An antibody Fv against a helical face of a UPF0033 domain

The surface covered by the binder was mostly helical, a strip of nonpolar side chains with charged residues alongside and a loop cysteine at one end. It belonged to a UPF0033 domain-containing protein from Rhodospirillales. The structures and binding effects described here, however plausible, were all computed rather than measured.

Target sequence: MTIEKKHFLDITADVCPMTFVKTRLLIEKMSSGENAEIRLVGAEPIENVPASVRELGHTVLKIEPEEQDSKSGDNIVHLLTIHKN

Starting Fv: VH: DVQLQESGPSLVKPSQTLSLTCSVTGDSVSRDYWSWIRKFPGNRLEYMGYVYDDDDTFYNPSLKSRISITRDTSKNQYYLDLNSVTTEDTATYYCANILKDYWGQGTLVTVSA VL: DIVLTQSPATLSVTPGNSVSLSCRASQSVGFLLHWYQQKSHESPRLLIKAASILASGIPSRFSGSGSGTDFTLSINSVETEDFGMYFCQQLFRLPWTFGGGTKLEIK

In silico complex, binder last:
């Protein structure tokens, strides 16, 4: 089974509330069963964008630093992977 | 300095199409979310919709059958078309990029016979 | 649509006094709420973003608080230039919606 997944959003240059607004707009374009990757940075987006995805009824598959050996921190870019239910 | 400037007619007759232009300087309409908002007599504000690109637009469901928002990246302009207007469409119309806090000065459009 | 209810509709205040303006959402909008000031014949002026963040160039006498459904704009020591309309706006769900406004007027 191949899930078409080309959805990508980079909000590393955005601040609240644009991080949420753009994430919600991304999800609006997705179809059920599709995945997306979101690049984000900062303590507030790292905590709150995944929470917003769950509030909308979708699944957060993972959130992890973009670089393999990166330390955890709010100045490190993270990749959030979501699944639209 | 980013500036947004609305232009178009100040008087439109019922049943006609209201057409407005927003001219943008200092930023590009080729990306980002560019919106129209209107303020009715009595100070009620209504978000009308946005254009991002040809395939990514949003129109308020209250207007979706009558509204079209388009852009011309070569002129750095975007447009509002509102079909079949009535006197209830009399309002001050603003172009804006809400996410960047850019607003035009607003233009009053009166719909009258 | 998410309905934003502002109260009071009109608030009369003597300059120098402090006031609070209320915005209540029909469902949670998290912190995705802006406050604007609009004077006659002008475009809206952003005062507070994301419930509590003072916008650039806005005097510190303005502050915002709240989350979820209940939000407050506070103005400490109102100045004569503060009279006008105040609107809240949610950016939580399309269509984005505005409150009906509070008119701040001189007493």
């Amino acid at each position: 089974m191949t899930i078409e997944k080309k959805h990508f959003l980079d909000i590393t240059a955005d601040v609240c509330p644009m991080t949420f607004v753009k994430t919600r707009l991304l999800i609006e374009k997705m179809s059920s069963g599709e995945n997306a990757e979101i690049r984000l940075v900062g303590a507030e987006p790292i905590e709150n964008v995944p929470a917003s995805v769950r509030e909308l009824g979708h699944t957060v598959l993972k959130i992890e630093p973009e670089e393999q050996d990166s330390k955890s921190g709010d100045n490190i870019v993270h990749l959030l992977t979501i699944h639209k239910n | 300095d980013v500036q947004l400037q609305e232009s178009g007619p100040s008087l439109v007759k019922p049943s006609q199409t209201l057409s407005l232009t927003c001219s943008v300087t200092g930023d590009s309409v080729s990306r980002d979310y560019w919106s129209w908002i209107r303020k009715f007599p009595g100070n009620r504000l209504e978000y009308m919709g946005y254009v991002y690109d040809d395939d990514d637009t949003f129109y308020n469901p209250s207007l979706k059958s009558r509204i079209s928002i388009t852009r011309d990246t070569s002129k750095n302009q975007y447009y509002l078309d509102l079909n079949s207007v009535t006197t209830e469409d009399t309002a001050t119309y603003y172009c804006a990029n809400i996410l960047k806090d850019y607003w035009g000065q607003g233009t009053l459009v009166t719909v009258s016979a | 649509d998410i309905v934003l209810t502002q109260s009071p509709a009109t608030l009369s205040v003597t300059p120098g006094n402090s006031v609070s303006l209320s915005c209540r959402a029909s469902q949670s909008v998290g912190f995705l709420l802006h406050w604007y000031q609009q004077k006659s014949h002008e475009s809206p002026r952003l005062l507070i973003k994301a419930a509590s963040i003072l916008a650039s160039g806005i005097p510190s006498r303005f502050s915002g608080s709240g989350s979820g459904t209940d939000f407050t704009l506070s103005i400490n020591s109102v100045e004569t230039e503060d009279f006008g309309m105040y609107f809240c706006q949610q950016l939580f769900r399309l269509p984005w919606t505005f409150g009906g406004g509070t008119k701040l007027e001189i007493k």

Numbering runs sequentially along each chain, not by an antibody scheme. In the starting model, heavy-chain L99 lay across target M18, V21 and K22, and light-chain L91 and W96 also met V21. Heavy-chain Y33 and light-chain L94 covered target L25, and heavy-chain D56 formed a salt bridge with target K29. Light-chain F92 rested against target R24 and hydrogen-bonded to it through the backbone. Each variant was compared with the baseline, the best design up to that point, initially this Fv.

Light-chain L32->S with W96->Y made predicted binding much weaker. L32 in CDR-L1 had only grazed target P17 and F20, while W96 in CDR-L3 had leaned on target V21. The variant could not be placed reliably on the target. Both replacements were smaller and more polar, which may have suited this nonpolar patch poorly.

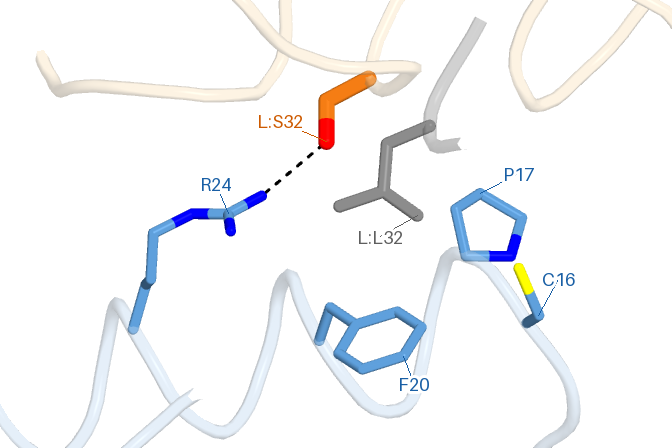
Light-chain L32->S near target C16, P17, F20 and R24, with the old side chain gray, the new one orange and target residues blue. Here and below, any dashes link polar atoms that lie close in one sampled model; the text follows the consensus of the predictions, so the two can differ.

Introducing heavy-chain L99->G with light-chain A50->V and L94->E left predicted affinity about unchanged. The pose shifted, and glycine in CDR-H3 merely brushed target V15 and C16. The new valine reached target E44 and N48, and the glutamate traded contact with target L25 for a salt bridge to R24. Heavy-chain D56 lost target K29, while heavy-chain D53 paired with target K22. Gains and losses apparently balanced.

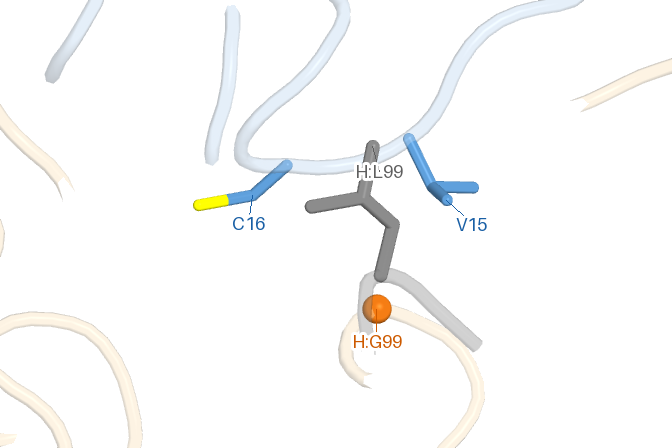
Heavy-chain L99->G near target V15 and C16, with the old binder laid onto the new pose.

The variant with light-chain F92->Y and W96->V was set against the baseline, and its predicted binding was far inferior. These CDR-L3 rings had contacted target R24 and V21, respectively, and no dependable arrangement emerged after the changes. Valine would fill much less space than tryptophan, though the added hydroxyl at 92 could also have mattered.

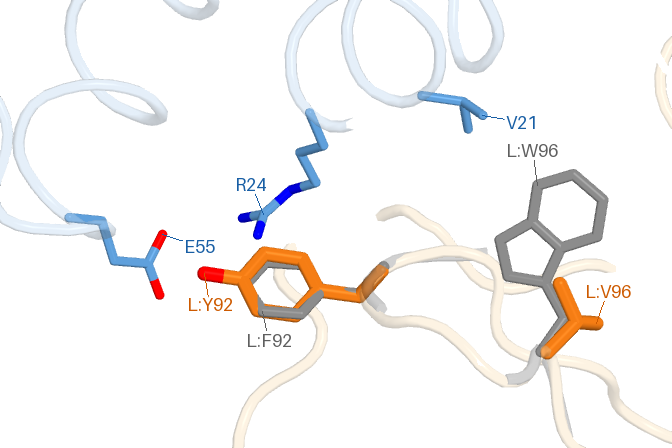
Light-chain F92->Y and W96->V near target V21, R24 and E55, with the variant laid onto the earlier pose.

Heavy-chain L99->V with light-chain H34->W and L91->F made essentially no difference to modelled binding. Valine kept only target M18 of leucine's partners. Tryptophan, where histidine had just skimmed target P17, spread over P17, M18 and V21. Phenylalanine stayed on target V21 as light-chain W96 left it. The larger rings may have made up for the shorter valine.

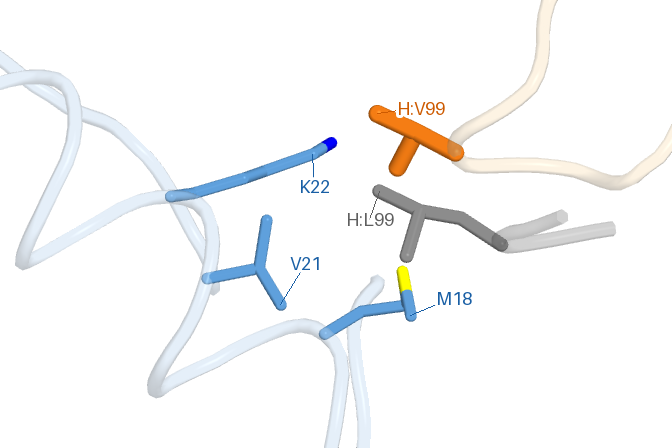
Heavy-chain L99->V beside target M18, V21 and K22.

Introducing heavy-chain K100->A with light-chain L94->P and W96->F left computed affinity much as it was. Heavy-chain position 100 had no lasting contact either way. Proline retained target L25 and added E28, while phenylalanine sat on L25 instead of V21. Heavy-chain L99 also let go of target V21, and heavy-chain I98 picked up M18, so the nonpolar contacts were mainly redistributed.

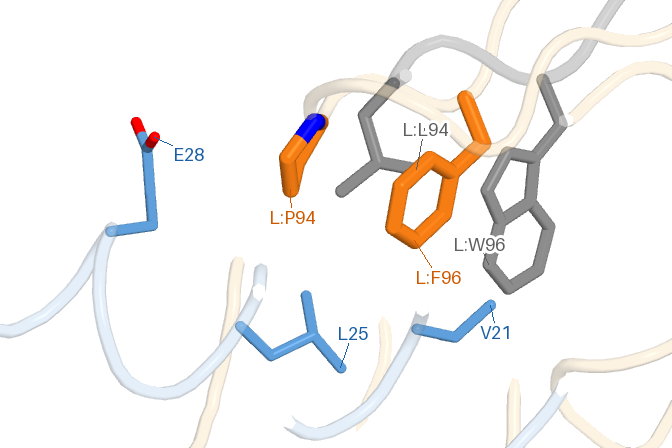
Light-chain L94->P and W96->F beside target V21, L25 and E28.

Against the baseline, heavy-chain L99->A with light-chain L91->E and F92->M gave far inferior predicted binding. The original residues had together covered target M18, V21, K22 and R24, and the new complex was too uncertain to read. Since even glycine had been tolerated at heavy-chain 99 in other company, a charge facing target V21 was the likelier culprit, though it was not tested alone.

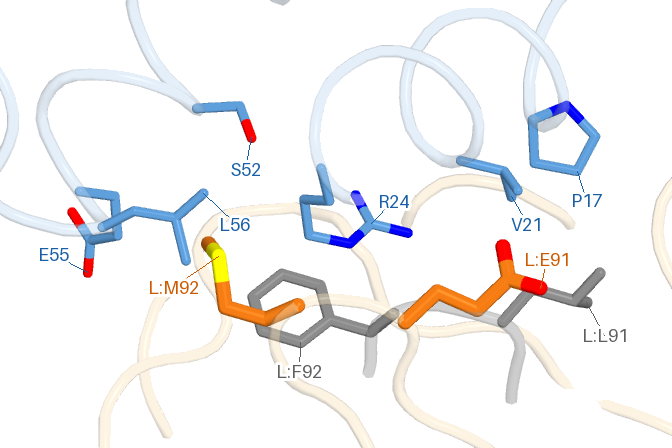
Light-chain F92->M and L91->E near target P17, V21, R24, S52, E55 and L56.

Heavy-chain Y33->G and D56->M with light-chain L94->D made predicted binding no better or worse. Glycine gave up target L25, and methionine touched K29 without a salt bridge. The aspartate left target L25 and paired with R24, but sat near the like-charged E28. In a shifted pose, heavy-chain Y52 took over target L25 and heavy-chain D54 paired with K29, so neighbors seemed to replace what was lost.

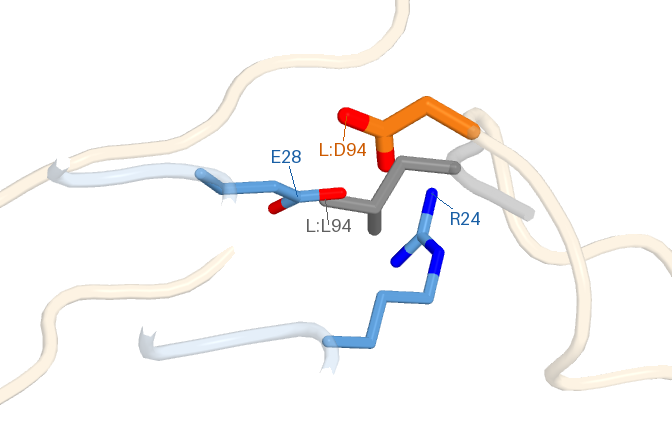
Light-chain L94->D near target R24 and E28, with the old binder laid onto the new pose.

Introducing light-chain I53->M and A55->E increased predicted affinity. Neither CDR-L2 position had made steady contact before. Methionine now reached target C16 and P17, while the glutamate stayed clear. Elsewhere, light-chain L32 met target R24, light-chain L94 gained a backbone hydrogen bond to target E28, and light-chain W96 left target V21. Methionine's longer, flexible side chain offered the readiest explanation, although it was not isolated. Both changes entered the baseline.

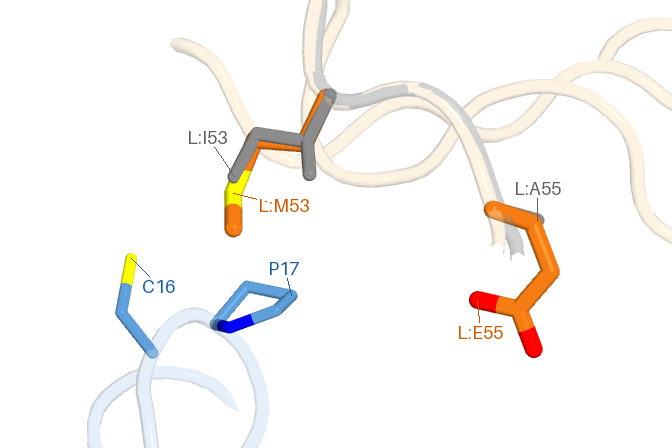
Light-chain I53->M and A55->E with target C16 and P17, the old binder laid onto the new pose.

Set against this new baseline, the variant with heavy-chain D56->M and L99->H and light-chain L91->I was predicted to be far inferior. No trustworthy pose was obtained. It removed the charge paired with target K29, put a polar ring where leucine had covered M18, V21 and K22, and altered the branching beside V21. D56->M had been tolerated earlier, so the other changes, or the combination, were more suspect.

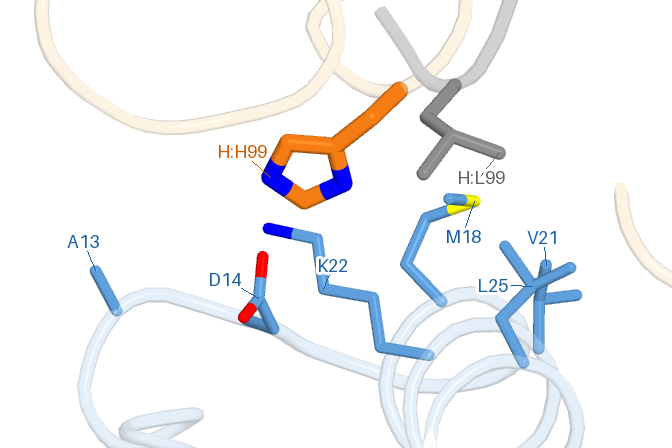
Heavy-chain L99->H near target A13, D14, M18, V21, K22 and L25.

Heavy-chain Y50->D with light-chain L32->I made predicted binding weaker. The tyrosine had lightly touched target L25, and aspartate made no steady contact. Isoleucine met target F20 instead of leucine's V21 and R24. As the pose moved, light-chain F31, M53 and F92 lost their hold on target F20, P17 and R24, respectively. New contacts, including heavy-chain F58 on target E28, apparently did not compensate.

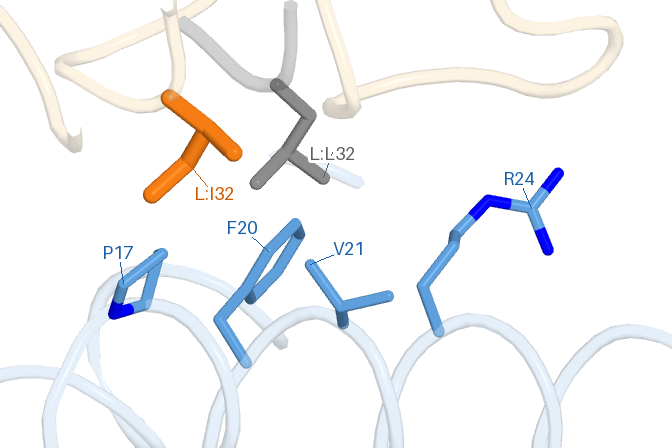
Light-chain L32->I beside target P17, F20, V21 and R24.

Introducing heavy-chain V29->I, D55->E and T57->I raised computed affinity. None of these CDR-H1 and CDR-H2 residues touched the target consistently, before or after, so the contacts did not explain the gain. An effect on loop shape was conceivable, since two of them flanked heavy-chain D56. All three were carried forward.

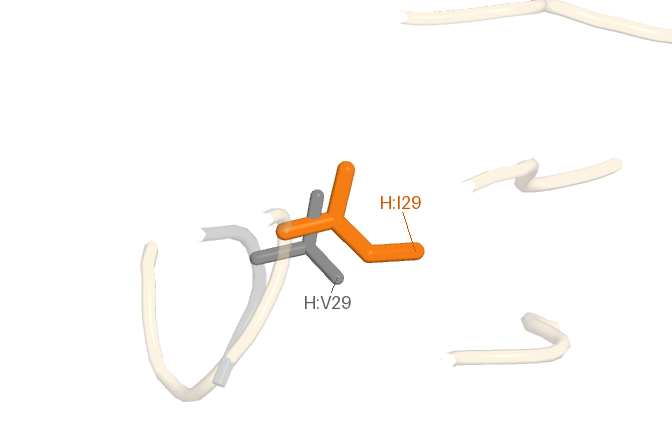
Heavy-chain V29->I, with no target residue close enough to be drawn.

The variant with heavy-chain Y33->K and D56->E and light-chain L32->F proved far inferior to the baseline in predicted binding. Y33 had lain against target K22 and L25, D56 had paired with K29, and L32 had fitted against F20, V21 and R24. The model settled on no convincing complex. Lysine could have been repelled by target K22, and phenylalanine could have crowded the leucine's site.

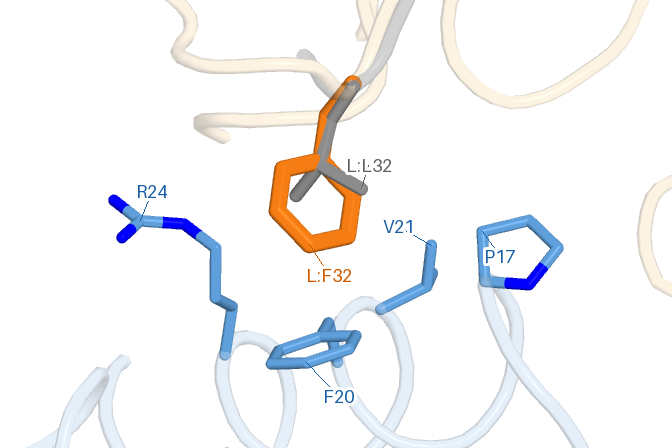
Light-chain L32->F near target P17, F20, V21 and R24, with the variant laid onto the earlier pose.

Heavy-chain Y33->M with light-chain F31->R and K49->R made modelled binding much weaker. The tyrosine had covered target K22 and L25, the phenylalanine F20, and the framework lysine P17. Their replacements could not be placed with any certainty. Losing two aromatic rings while adding a charge beside target F20 was a plausible cause.

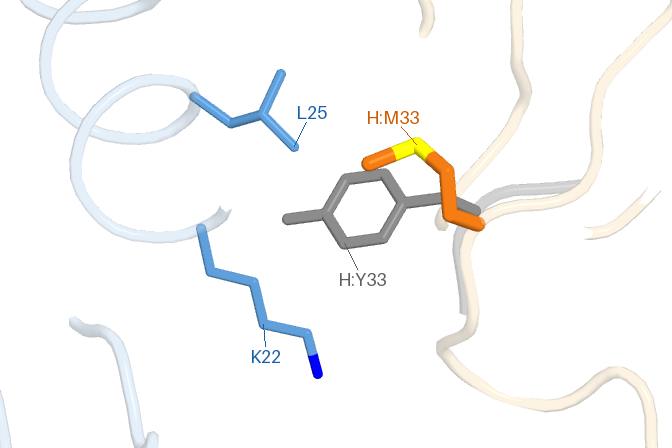
Heavy-chain Y33->M near target K22 and L25, with the variant laid onto the earlier pose.

Introducing heavy-chain L99->Y with light-chain F31->Y and R93->M sharply decreased predicted affinity. Methionine removed a positive charge near target R24, which looked helpful in principle, but the binding geometry was left unresolved. Tyrosine may have been too bulky for leucine's place on target M18, V21 and K22, or too polar against target F20.

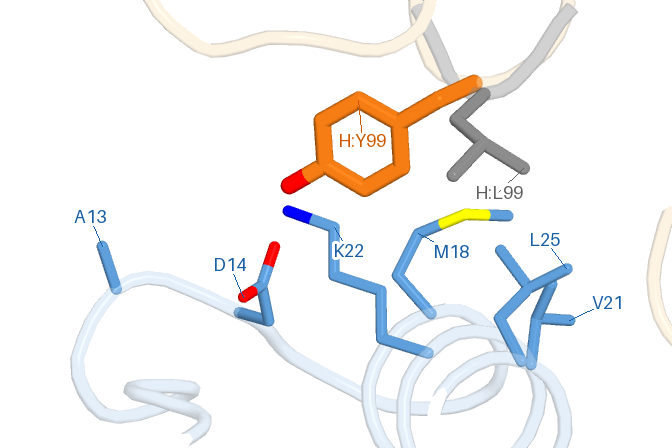
Heavy-chain L99->Y near target A13, D14, M18, V21, K22 and L25, with the variant laid onto the earlier pose.

Compared with the baseline, light-chain M53->V, L94->P and W96->F gave far inferior computed binding. Valine lost methionine's contacts with target C16 and P17. Proline, which has no backbone NH, kept target L25 but lost both the contact and the hydrogen bond with E28. Phenylalanine remained on target L25, and light-chain R93 gained a salt bridge to target E28. The two CDR-L3 changes had been tolerated before, which pointed toward M53->V, although the hydrogen bond had not been there to lose on that occasion.

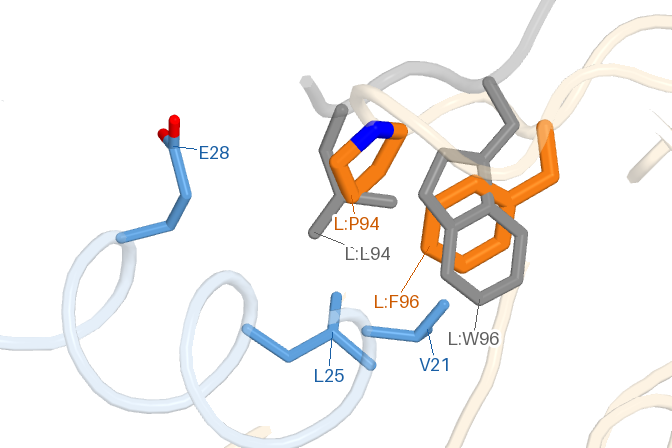
Light-chain L94->P and W96->F near target V21, L25 and E28.

Heavy-chain I98->L with light-chain F92->N and R93->K made predicted binding stronger. Heavy-chain 98 stayed off the target. Asparagine gave up the ring's packing against target R24 and L56 but still hydrogen-bonded to R24. Lysine no longer crowded target R24 with a like charge and lightly touched E28. Less repulsion and a neutral polar partner may both have helped, and all three changes joined the baseline.

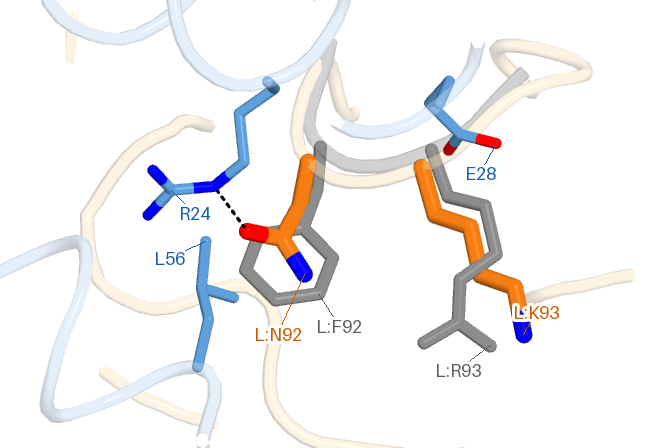
Light-chain F92->N and R93->K near target R24, E28 and L56.

Introducing heavy-chain D56->K with light-chain K49->W and N92->D greatly reduced predicted affinity. The original residues had supplied the salt bridge to target K29, a contact with P17 and a hydrogen bond to R24, and no credible pose remained. Aspartate might have suited R24, but lysine facing K29 would be repulsive, and tryptophan may have been too large beside P17.

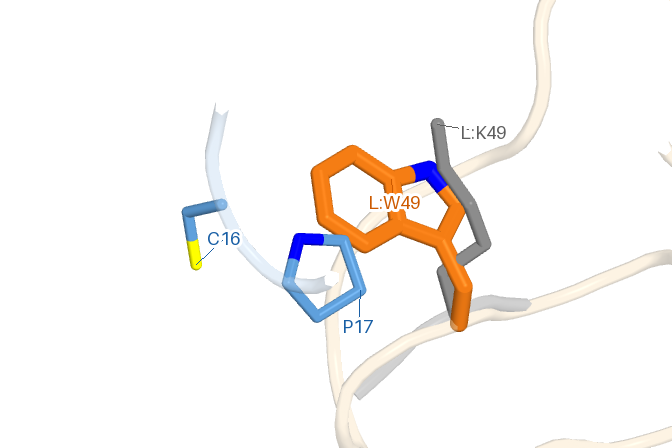
Light-chain K49->W near target C16 and P17, with the variant laid onto the earlier pose.

The best design overall carried heavy-chain V29->I, D55->E, T57->I and I98->L, and light-chain I53->M, A55->E, F92->N and R93->K. It was predicted to bind far better than the starting Fv, with a confidently modelled interface.

Final Fv: VH: DVQLQESGPSLVKPSQTLSLTCSVTGDSISRDYWSWIRKFPGNRLEYMGYVYDDEDIFYNPSLKSRISITRDTSKNQYYLDLNSVTTEDTATYYCANLLKDYWGQGTLVTVSA VL: DIVLTQSPATLSVTPGNSVSLSCRASQSVGFLLHWYQQKSHESPRLLIKAASMLESGIPSRFSGSGSGTDFTLSINSVETEDFGMYFCQQLNKLPWTFGGGTKLEIK

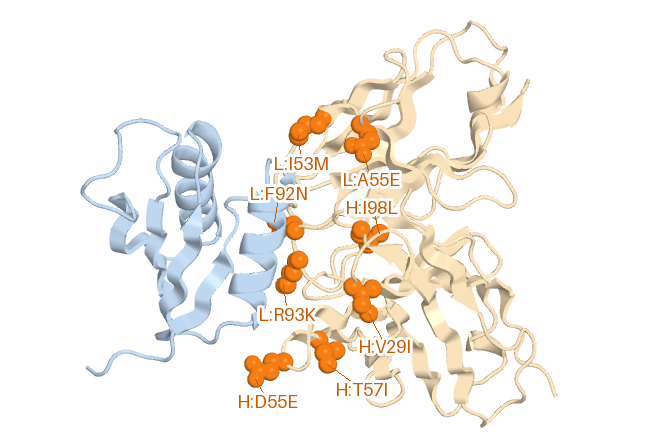
The final complex, with the target pale blue, the binder pale orange and side chains that differ from the start as orange spheres.

The predictions favored nonpolar cover along the target's helical strip. That meant a long, flexible methionine at light-chain 53 for target C16 and P17, with light-chain K49 and A50 also against P17. Target F20 took light-chain F31 and L32, while heavy-chain L99 covered target M18, V21 and K22, joined on V21 by light-chain L91. Target L25 was held by the rings of heavy-chain Y33 and light-chain W96, together with light-chain L94.

At the charged edge, the models preferred an acid at heavy-chain 56 for target K29, neutral asparagine at light-chain 92 for target R24, lysine over arginine at light-chain 93, and a backbone hydrogen bond from light-chain L94 to target E28. They argued against charges facing target F20 or V21, positive residues facing K22 or K29, rings at heavy-chain 99, short side chains at light-chain 53, and replacing light-chain L32. Because changes always came in groups, these preferences remained inferences about combinations rather than verdicts on single residues.